The starting design was a 78-residue minibinder, modelled with its β-strands lying against strands and loops of an aldose epimerase from Hyphomicrobiales.

Target sequence: MSRITLSAHGYELAVNPDYGANLTALGWRRRDGRLIDILRGCDDTALIPGEPSPVGCFPMAPFANRIDGGSFSHAGRDYALPINRPQDGCAIHGFSRFAAFEILSQGEGAISLLHRHRGDVFAYDLVQDIVIDAQGLALRLAVTNRGAAMPFGIGLHPFFLLEAGARLRFQATRRSQSDERYLPLRFVPAQTAPDLGAGIALADVAGFDAHYSGWEPRLVELERPGAGLSIRVRGEEAFSNLHLYVGQDRDFVCIEPVSHVPDAHNRSDLAQHGKLAVLEHGEILAGTMRMSVSAMNGLNSNGF

Starting binder: MEKEIEINYKDEKIIVKLSEPVNLIELEDGTKYLAVVLKKEGIRILLYKQNKNGFYIPLLFIEEIKGDKIIKKKPLNQ

Modelled complex:
């Protein structure tokens, strides 16, 4: 299936239902008619089935980030998932990222997509709703448990483009420090250097990877002065946590609204920073990421 | 001096180095295994085999080891 395009309110978005309902393009049109890319993008020919491709955003269910050894215990039973990141010995980012989604509905500036997953450990339905309106873009994930009671998590993984001088502003209480396999060792004050939320240049922190708790307000502002843009990203509902990754080539930052810490399945000691939701059969976990783009002209630090 | 454990699975011998948290193992016939060494609450091992599509599928959980001897194990997801 070819990608589907949505255009509304100055946004131009592409989504490919057959490739994990991934966003493959997101642009914003200025008043002067120029279309500026917001997310990393690719055409359909770059999508390799079952493998990571240079997409702009993907959904994560029934967990975000890593599970150590792909294994965990729940309610007295041990479970093991396939390992899809063997270099780290982890299962990562759930099962919906590469799956085929059915189109539930499509309207002007909106589409609803469904993945039905039926596996040995998890059974669930995942709905991704994409809506563009006058306030911007909203992506909502809702996962419904269709199996026995299990711990669930969700997240979205957008890749925001950068230019030299790009910076973030946000507030959080704590952030992770991780080992060489990207598993959390401890949480430290969020302002521990490098303090990304204070507006340091992202080009100076290539490869930075950290999980933030106490993300309040649930807002990140990405300033792209080289493109004349400010982008606001909000987490709502289950998206209580923020995960950040700055690409090694300084070409993107991942600003990921997520519902739990990495390896939460094995780290009850980190539950205060973001725990999984145990869903009974038929229960739902949902989260919304909102984003909006504005021109930077005339803004100052007090205007936020 | 580095400690190893030998896992026998369906007539194949898989050597796991306990000092390495992740072991990627390829046999002479091209068969690939992955072993994850867990050191919380003792030493435990999760064993996986790569399928035709390149995914590592869970096979065996080594629940308890003393020295170089496997004391307790079970199949995964069976």
């Amino acid at each position: 299936m070819s990608r589907i395009t949505l255009s509304a309110h100055g946004y131009e978005l592409a989504v490919n239902p057959d490739y994990g309902a991934n966003l493959t393009a997101l642009g914003w049109r200025r008043r002067d008619g120029r279309l500026i890319d917001i997310l990393r993008g690719c055409d359909d020919t770059a999508l390799i089935p079952g493998e990571p491709s240079p997409v702009g955003c993907f959904p994560m269910a029934p967990f975000a980030n890593r599970i150590d050894g792909g294994s965990f215990s729940h309610a007295g039973r041990d479970y093991a998932l396939p390992i899809n990141r063997p270099q780290d010995g982890c299962a990562i980012h759930g099962f919906s990222r590469f799956a085929a989604f059915e189109i539930l509905s499509q309207g002007e500036g909106a589409i609803s997509l469904l993945h039905r997953h039926r596996g040995d450990v998890f059974a669930y339905d995942l709905v991704q709703d994409i809506v563009i309106d006058a306030q911007g873009l909203a992506l909502r994930l809702a996962v419904t448990n269709r199996g026995a009671a299990m711990p669930f998590g969700i997240g979205l993984h957008p890749f925001f483009l950068l230019e030299a001088g790009a910076r973030l502003r946000f507030q959080a209480t704590r952030r992770s420090q991780s080992d060489e396999r990207y598993l959390p060792l401890r949480f430290v004050p969020a302002q521990t250097a490098p303090d990304l939320g204070a507006g340091i240049a992202l080009a100076d922190v290539a490869g930075f990877d950290a999980h933030y708790s106490g993300w309040e307000p649930r807002l990140v502002e990405l300033e792209r002065p080289g493109a004349g843009l400010s982008i606001r990203v909000r987490g709502e509902e289950a998206f209580s946590n923020l995960h950040l990754y700055v690409g090694q080539d300084r070409d993107f930052v991942c600003i990921e609204p997520v519902s739990h810490v990495p390896d939460a399945h094995n780290r009850s000691d980190l539950a205060q920073h973001g725990k999984l939701a145990v869903l009974e059969h038929g229960e739902i976990l949902a989260g919304t990421m909102r984003m909006s783009v504005s021109a930077m002209n005339g803004l100052n630090s007090n205007g936020f | 001096m580095e400690k190893e454990i030998e896992i026998n699975y369906k007539d194949e011998k898989i050597i796991v180095k306990l000092s390495e948290p992740v072991n990627l193992i390829e046999l002479e016939d091209g068969t690939k295994y992955l072993a994850v060494v867990l050191k919380k609450e003792g030493i435990r091992i999760l064993l996986y085999k790569q399928n035709k599509n390149g995914f590592y599928i869970p096979l065996l959980f080594i629940e308890e080891i003393k020295g170089d001897k496997i004391i307790k194990k079970k199949p995964l997801n069976q």

Binder Y56 formed a backbone hydrogen bond with target I83, while Y48 and N77 hydrogen-bonded to the backbones of target G69 and A80, respectively. Binder V22, L34, V36, L46 and P58 were among the residues supplying nonpolar packing, and K74 and E63 lay near target D78.

Every structure here was computed, and every verdict on binding is a prediction from the modelled interface, not a measurement. Each variant altered the running best binder and was compared with it. Residues belong to the binder unless marked as the target's.

## Variant 1: V36S and P58I

After V36S and P58I, the predicted affinity was lower. V36 had packed against target G69 and G89, and P58 against target A80. The variant could not be placed reliably, so either a polar serine or a bulkier isoleucine may have disturbed that packing.

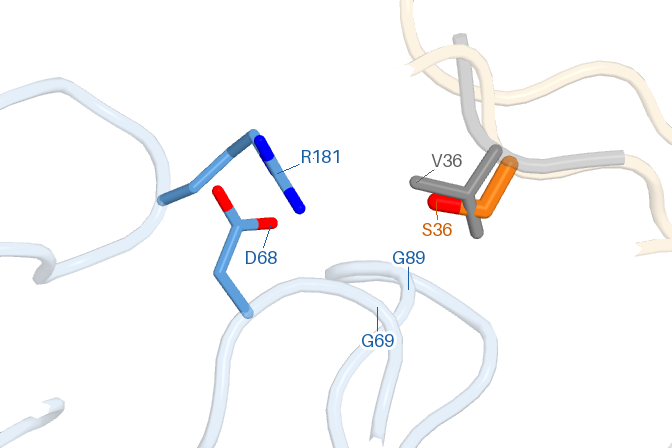
V36S overlaid on the earlier pose near target D68, G69, G89 and R181, with the old side chain gray, the new one orange and target residues blue. Each close-up shows one of several predicted models, with close polar atoms joined by dashes; a bond that most other predictions lack is treated as absent in the text.

## Variant 2: V22L and P58A

For V22L with P58A, the computed verdict was an impaired binder. V22 had rested on target G89 and R181. No dependable pose emerged to show whether the longer leucine crowded them or alanine lost proline's fit against target A80.

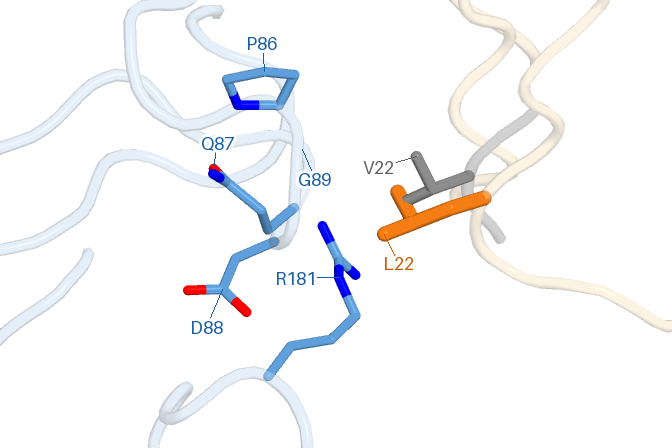
V22L beside target P86, Q87, D88, G89 and R181.

## Variant 3: Y33F and Y56V

Y33F and Y56V were a probable impairment in the model. Y33 had made no lasting contact, whereas Y56 had bonded to target I83 and leaned on target P86. Losing that ring against proline seemed the likelier cause, although the new binding mode was uncertain.

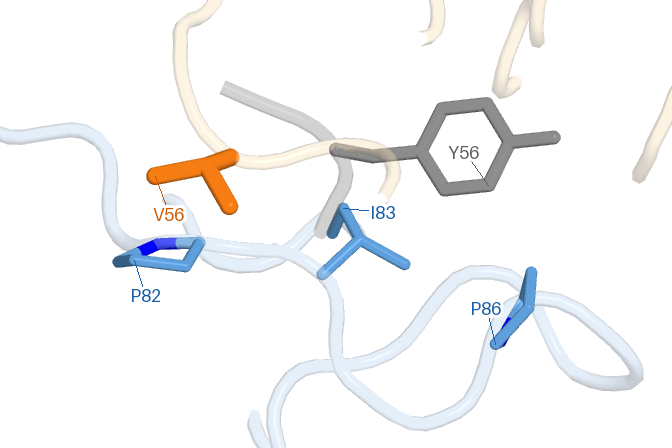
Y56V beside target P82, I83 and P86.

## Variant 4: L38A and L76I

After L38A and L76I, the predicted affinity was about the same, and the starting design was retained. L38 had only grazed target D68 and S71, and alanine made no steady contact. I76 kept leucine's packing on target A80. Elsewhere, gains that included a salt bridge from R44 to target D78 may have offset packing lost by L34, V36 and L46.

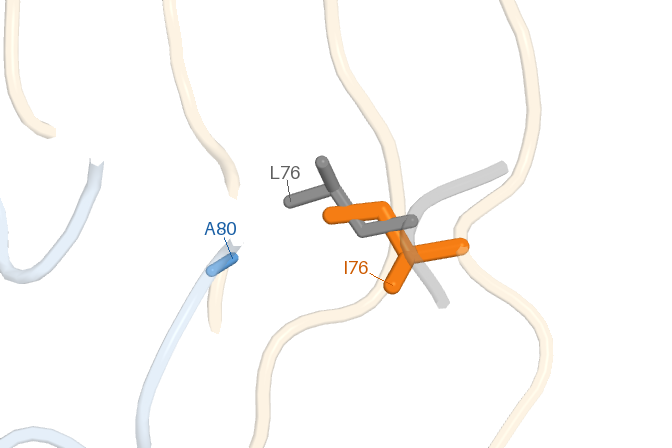
L76I beside target A80.

## Variant 5: L38K

For L38K, the computed verdict was a greatly improved binder, which became the running best. Where leucine had merely brushed the surface, lysine packed against target D68 and hydrogen-bonded to the backbones of target D68 and S71, as well as to that serine's side chain. Its flexible chain and ammonium tip probably suited this cluster of oxygen atoms, to which leucine could donate nothing.

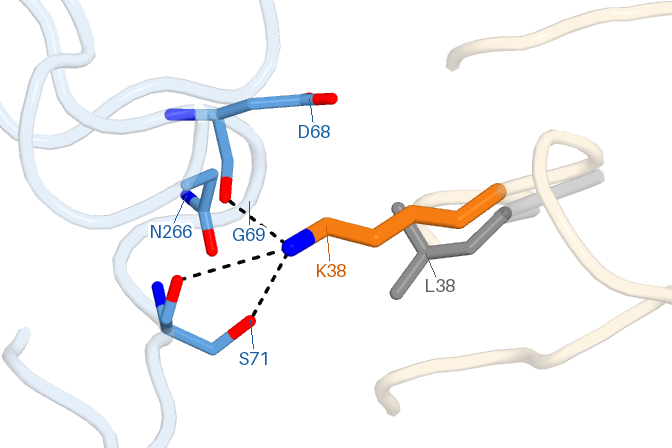
L38K beside target D68, G69, S71 and N266.

## Variant 6: K38F and F55N

K38F with F55N was predicted to be a severe impairment. Phenylalanine could not supply lysine's hydrogen bonds, and F55N removed a ring that had lain against target N84. Either could have contributed, and the model offered no trustworthy pose.

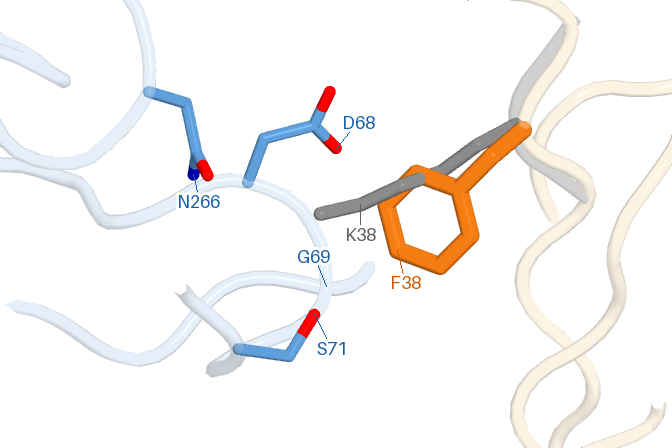
K38F beside target D68, G69, S71 and N266.

## Variant 7: P21E

After P21E, the expected affinity was lower. Proline had packed against target R181. Glutamate formed a salt bridge with that arginine but also approached target E180, so repulsion, or the loss of proline's rigidity in the loop, may have outweighed the new pair.

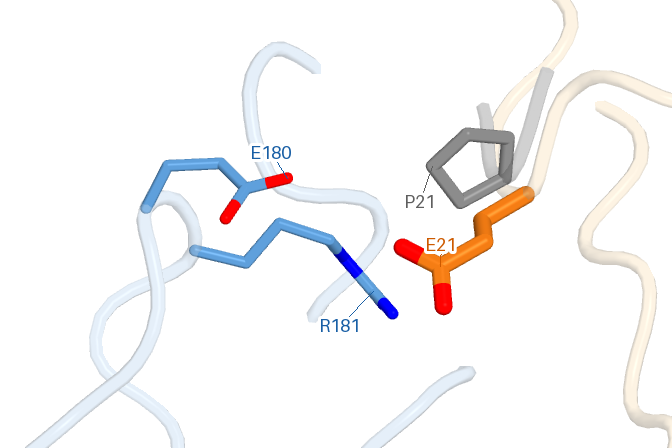
P21E beside target E180 and R181.

## Variant 8: Y48I

The Y48I variant was computed to be a much poorer binder. Isoleucine preserved tyrosine's packing on target I83 but lost its hydrogen bond to the target G69 backbone. Packing by K74 on target D78 and by L76 on target A80 also disappeared, suggesting that the branched side chain disturbed more than that bond alone.

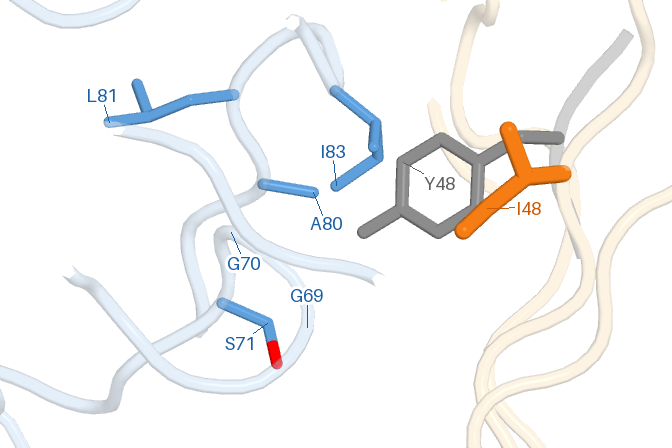
Y48I with target G69, S71, A80 and I83.

## Variant 9: K38N and K74T

K38N and K74T amounted to a large predicted impairment, with no reliable placement on the target. Asparagine was probably too short to reproduce lysine's bonds to target D68 and S71, while threonine could not replace the salt bridge from K74 to target D78.

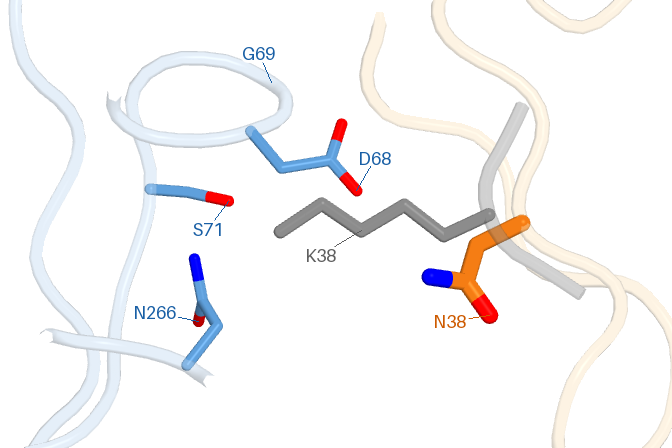
K38N beside target D68, G69, S71 and N266.

## Variant 10: K38L and N77W

After K38L and N77W, the modelled affinity was far lower, and the pose was unresolved. Restoring leucine undid the earlier gain at position 38, which could itself explain a large drop. Any added cost of replacing N77, which had bonded to the target A80 backbone, remained unclear.

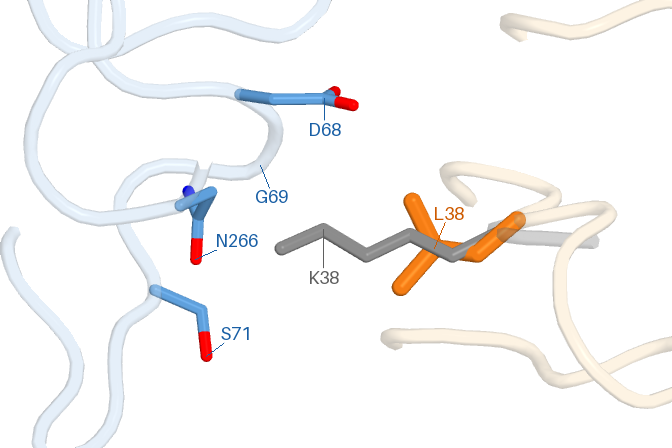
K38L beside target D68, G69, S71 and N266.

## Variant 11: L46R and Y48K

For L46R with Y48K, the computed verdict was a badly impaired binder. L46 had packed against target S71, and Y48 had engaged target G69 and I83. Neighbouring positive charges may have been hard to accommodate there, but no credible pose was available to check this.

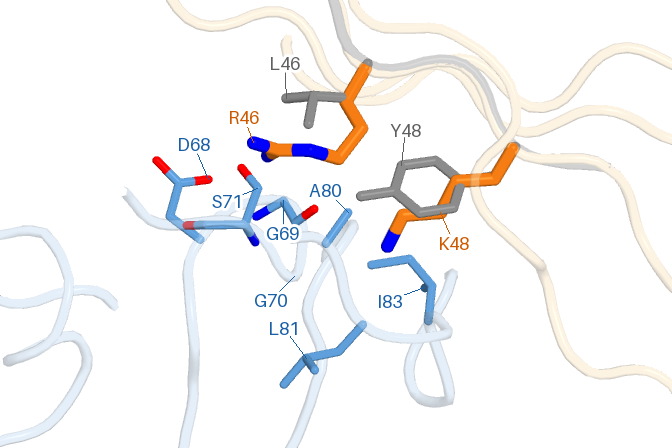
Y48K and L46R overlaid on the earlier pose near target D68, G69, S71, A80 and I83.

## Variant 12: K40Q and Y56D

K40Q and Y56D were a probable impairment by prediction. Q40 exchanged lysine's proximity to the like-charged target R267 for a hydrogen bond to the target N266 backbone. D56 touched target P82 but gave up tyrosine's contacts with target I83 and P86, and F55 took over the backbone bond. Y48 also switched its hydrogen bond from target G69 to target L81. Together these shifts suggested that the sheet had slipped into a less favorable alignment.

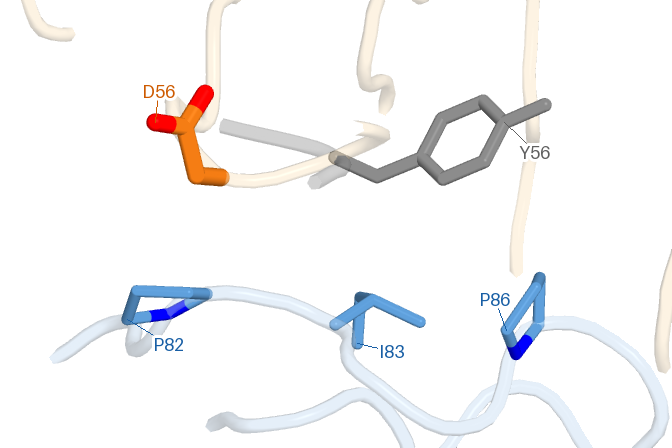
Y56D beside target P82, I83 and P86.

## Variant 13: Y48S and E63K

After Y48S and E63K, the predicted affinity was higher, and both joined K38 in the running best. E63 had put a negative charge near target D78, whereas K63 formed a salt bridge with it as K74 let go. S48 kept none of tyrosine's steady contacts, and L46 gained packing on target A80. The charge reversal plausibly drove the gain, although neither change was tested alone. Tyrosine at 48 was evidently dispensable in this setting.

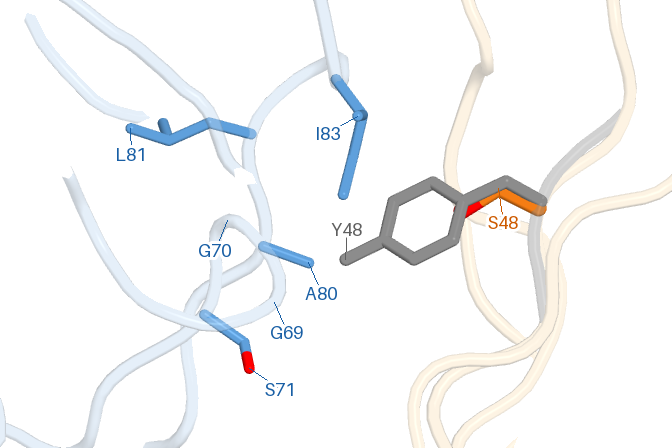
Y48S with target G69, S71, A80 and I83.

## Variant 14: L34R and K38R

For L34R with K38R, the computed verdict was a far weaker binder with no convincing pose. L34R put a charge where leucine had met the nonpolar target I83 and P86. K38R kept its charge, but the broad guanidinium group may have fitted lysine's site poorly. The two effects could not be separated.

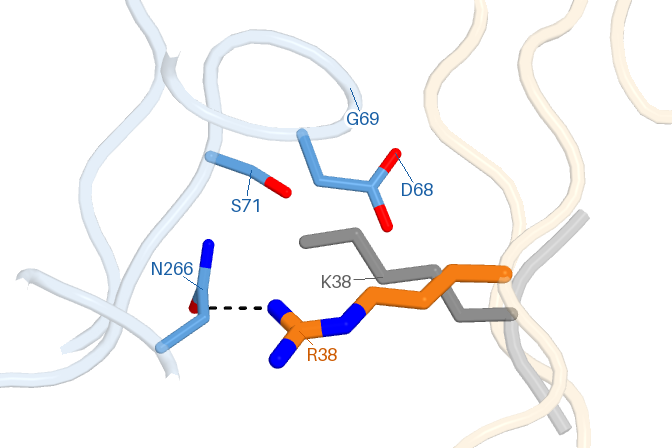
K38R beside target D68, G69, S71 and N266.

## Variant 15: Q50E and F61H

Q50E and F61H were a probable improvement in the model and were carried into the running best. Neither residue at 50 made steady contact. F61 had packed against target S71, D78, Y79 and A80, whereas histidine only skimmed target D78, and L46 shifted from target A80 to target S71. These contacts did not explain the gain.

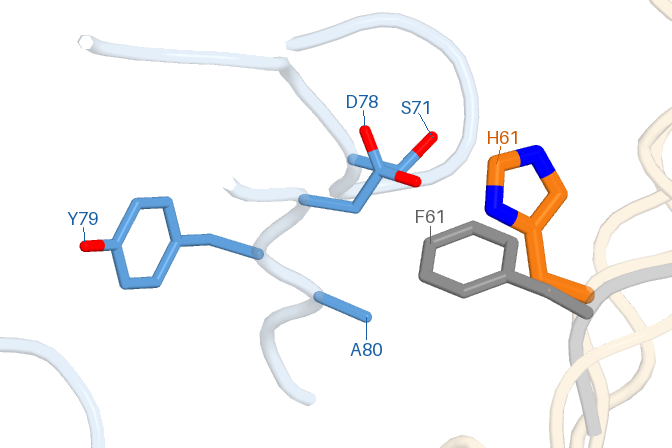
F61H beside target S71, D78, Y79 and A80.

## Variant 16: L34I and L46H

After L34I and L46H, the predicted affinity was lower. I34 still packed against target I83 and P86, and H46 kept leucine's contact with target S71 while adding a hydrogen bond to it. The contacts gave no clear reason for the loss, though stripping water from histidine may have cost more than the bond returned.

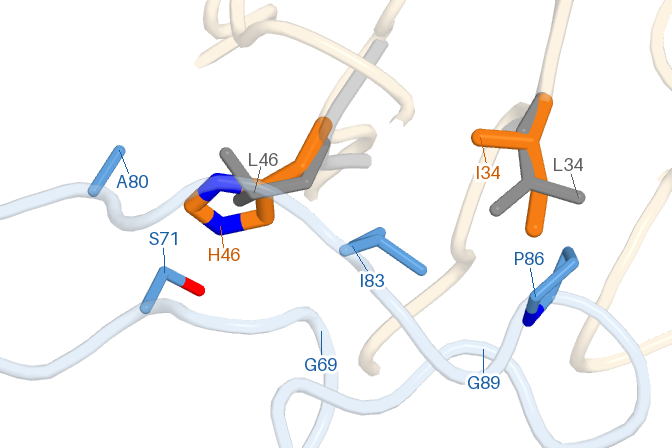
L34I and L46H with target G69, S71, A80, I83, P86 and G89.

## Variant 17: P21Y and K38Q

For P21Y with K38Q, the computed verdict was a greatly impaired binder. Y21 still lay against target R181, but neighbouring V22 lost its packing on target G89 and R181. Q38 kept hydrogen bonds to the target D68 backbone and target S71 side chain, yet lacked lysine's charge, its packing and its bond to the serine's backbone. Both changes may have contributed.

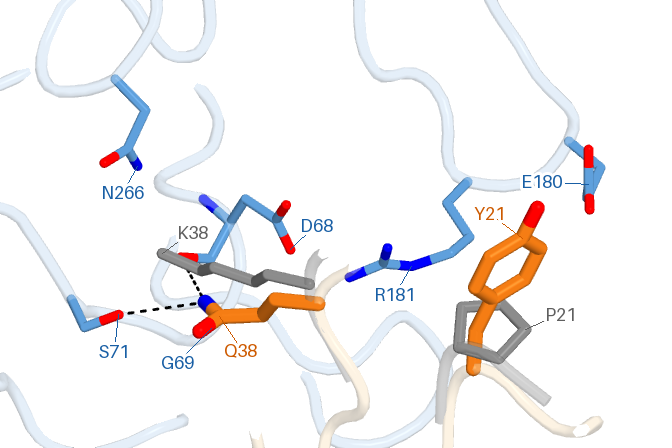
K38Q and P21Y with target D68, G69, S71, E180, R181 and N266.

## The final design

The overall best was variant 15, which carried L38K, Y48S, Q50E, F61H and E63K. It had a confidently modelled interface and was predicted to bind far better than the starting design.

Final binder: MEKEIEINYKDEKIIVKLSEPVNLIELEDGTKYLAVVKKKEGIRILLSKENKNGFYIPLLHIKEIKGDKIIKKKPLNQ

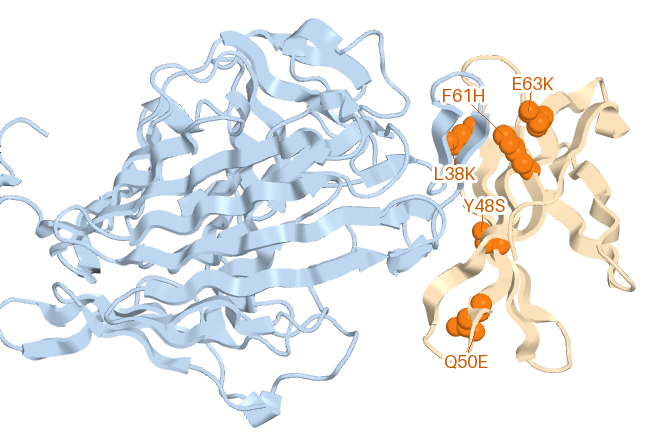
The final complex, with the target pale blue, the binder pale orange and side chains that differ from the start as orange spheres.

The predictions favored, above all, lysine at 38, donating hydrogen bonds to target D68 and S71. This was the only gain traced to a single change, and every variant that replaced it fared far worse, although each carried a second change. They also favored lysine at 63, facing target D78, in combination with a small serine at 48. Glutamate at 50 with histidine at 61 helped for reasons that remained unclear.

The favored interface kept Y56 paired with the target I83 backbone and its ring against target P86. It also kept nonpolar packing by P21 and V22 on target R181, L34 on target I83 and P86, V36 on target G69 and G89, L46 on target S71, and P58 and L76 on target A80. The predictions argued against glutamate at 21, near target E180, and against isoleucine at 48. More tentatively, because the changes came in pairs, they disfavored replacing V22, Y56 or P58, or putting polar or charged side chains at 34, 36 and 46.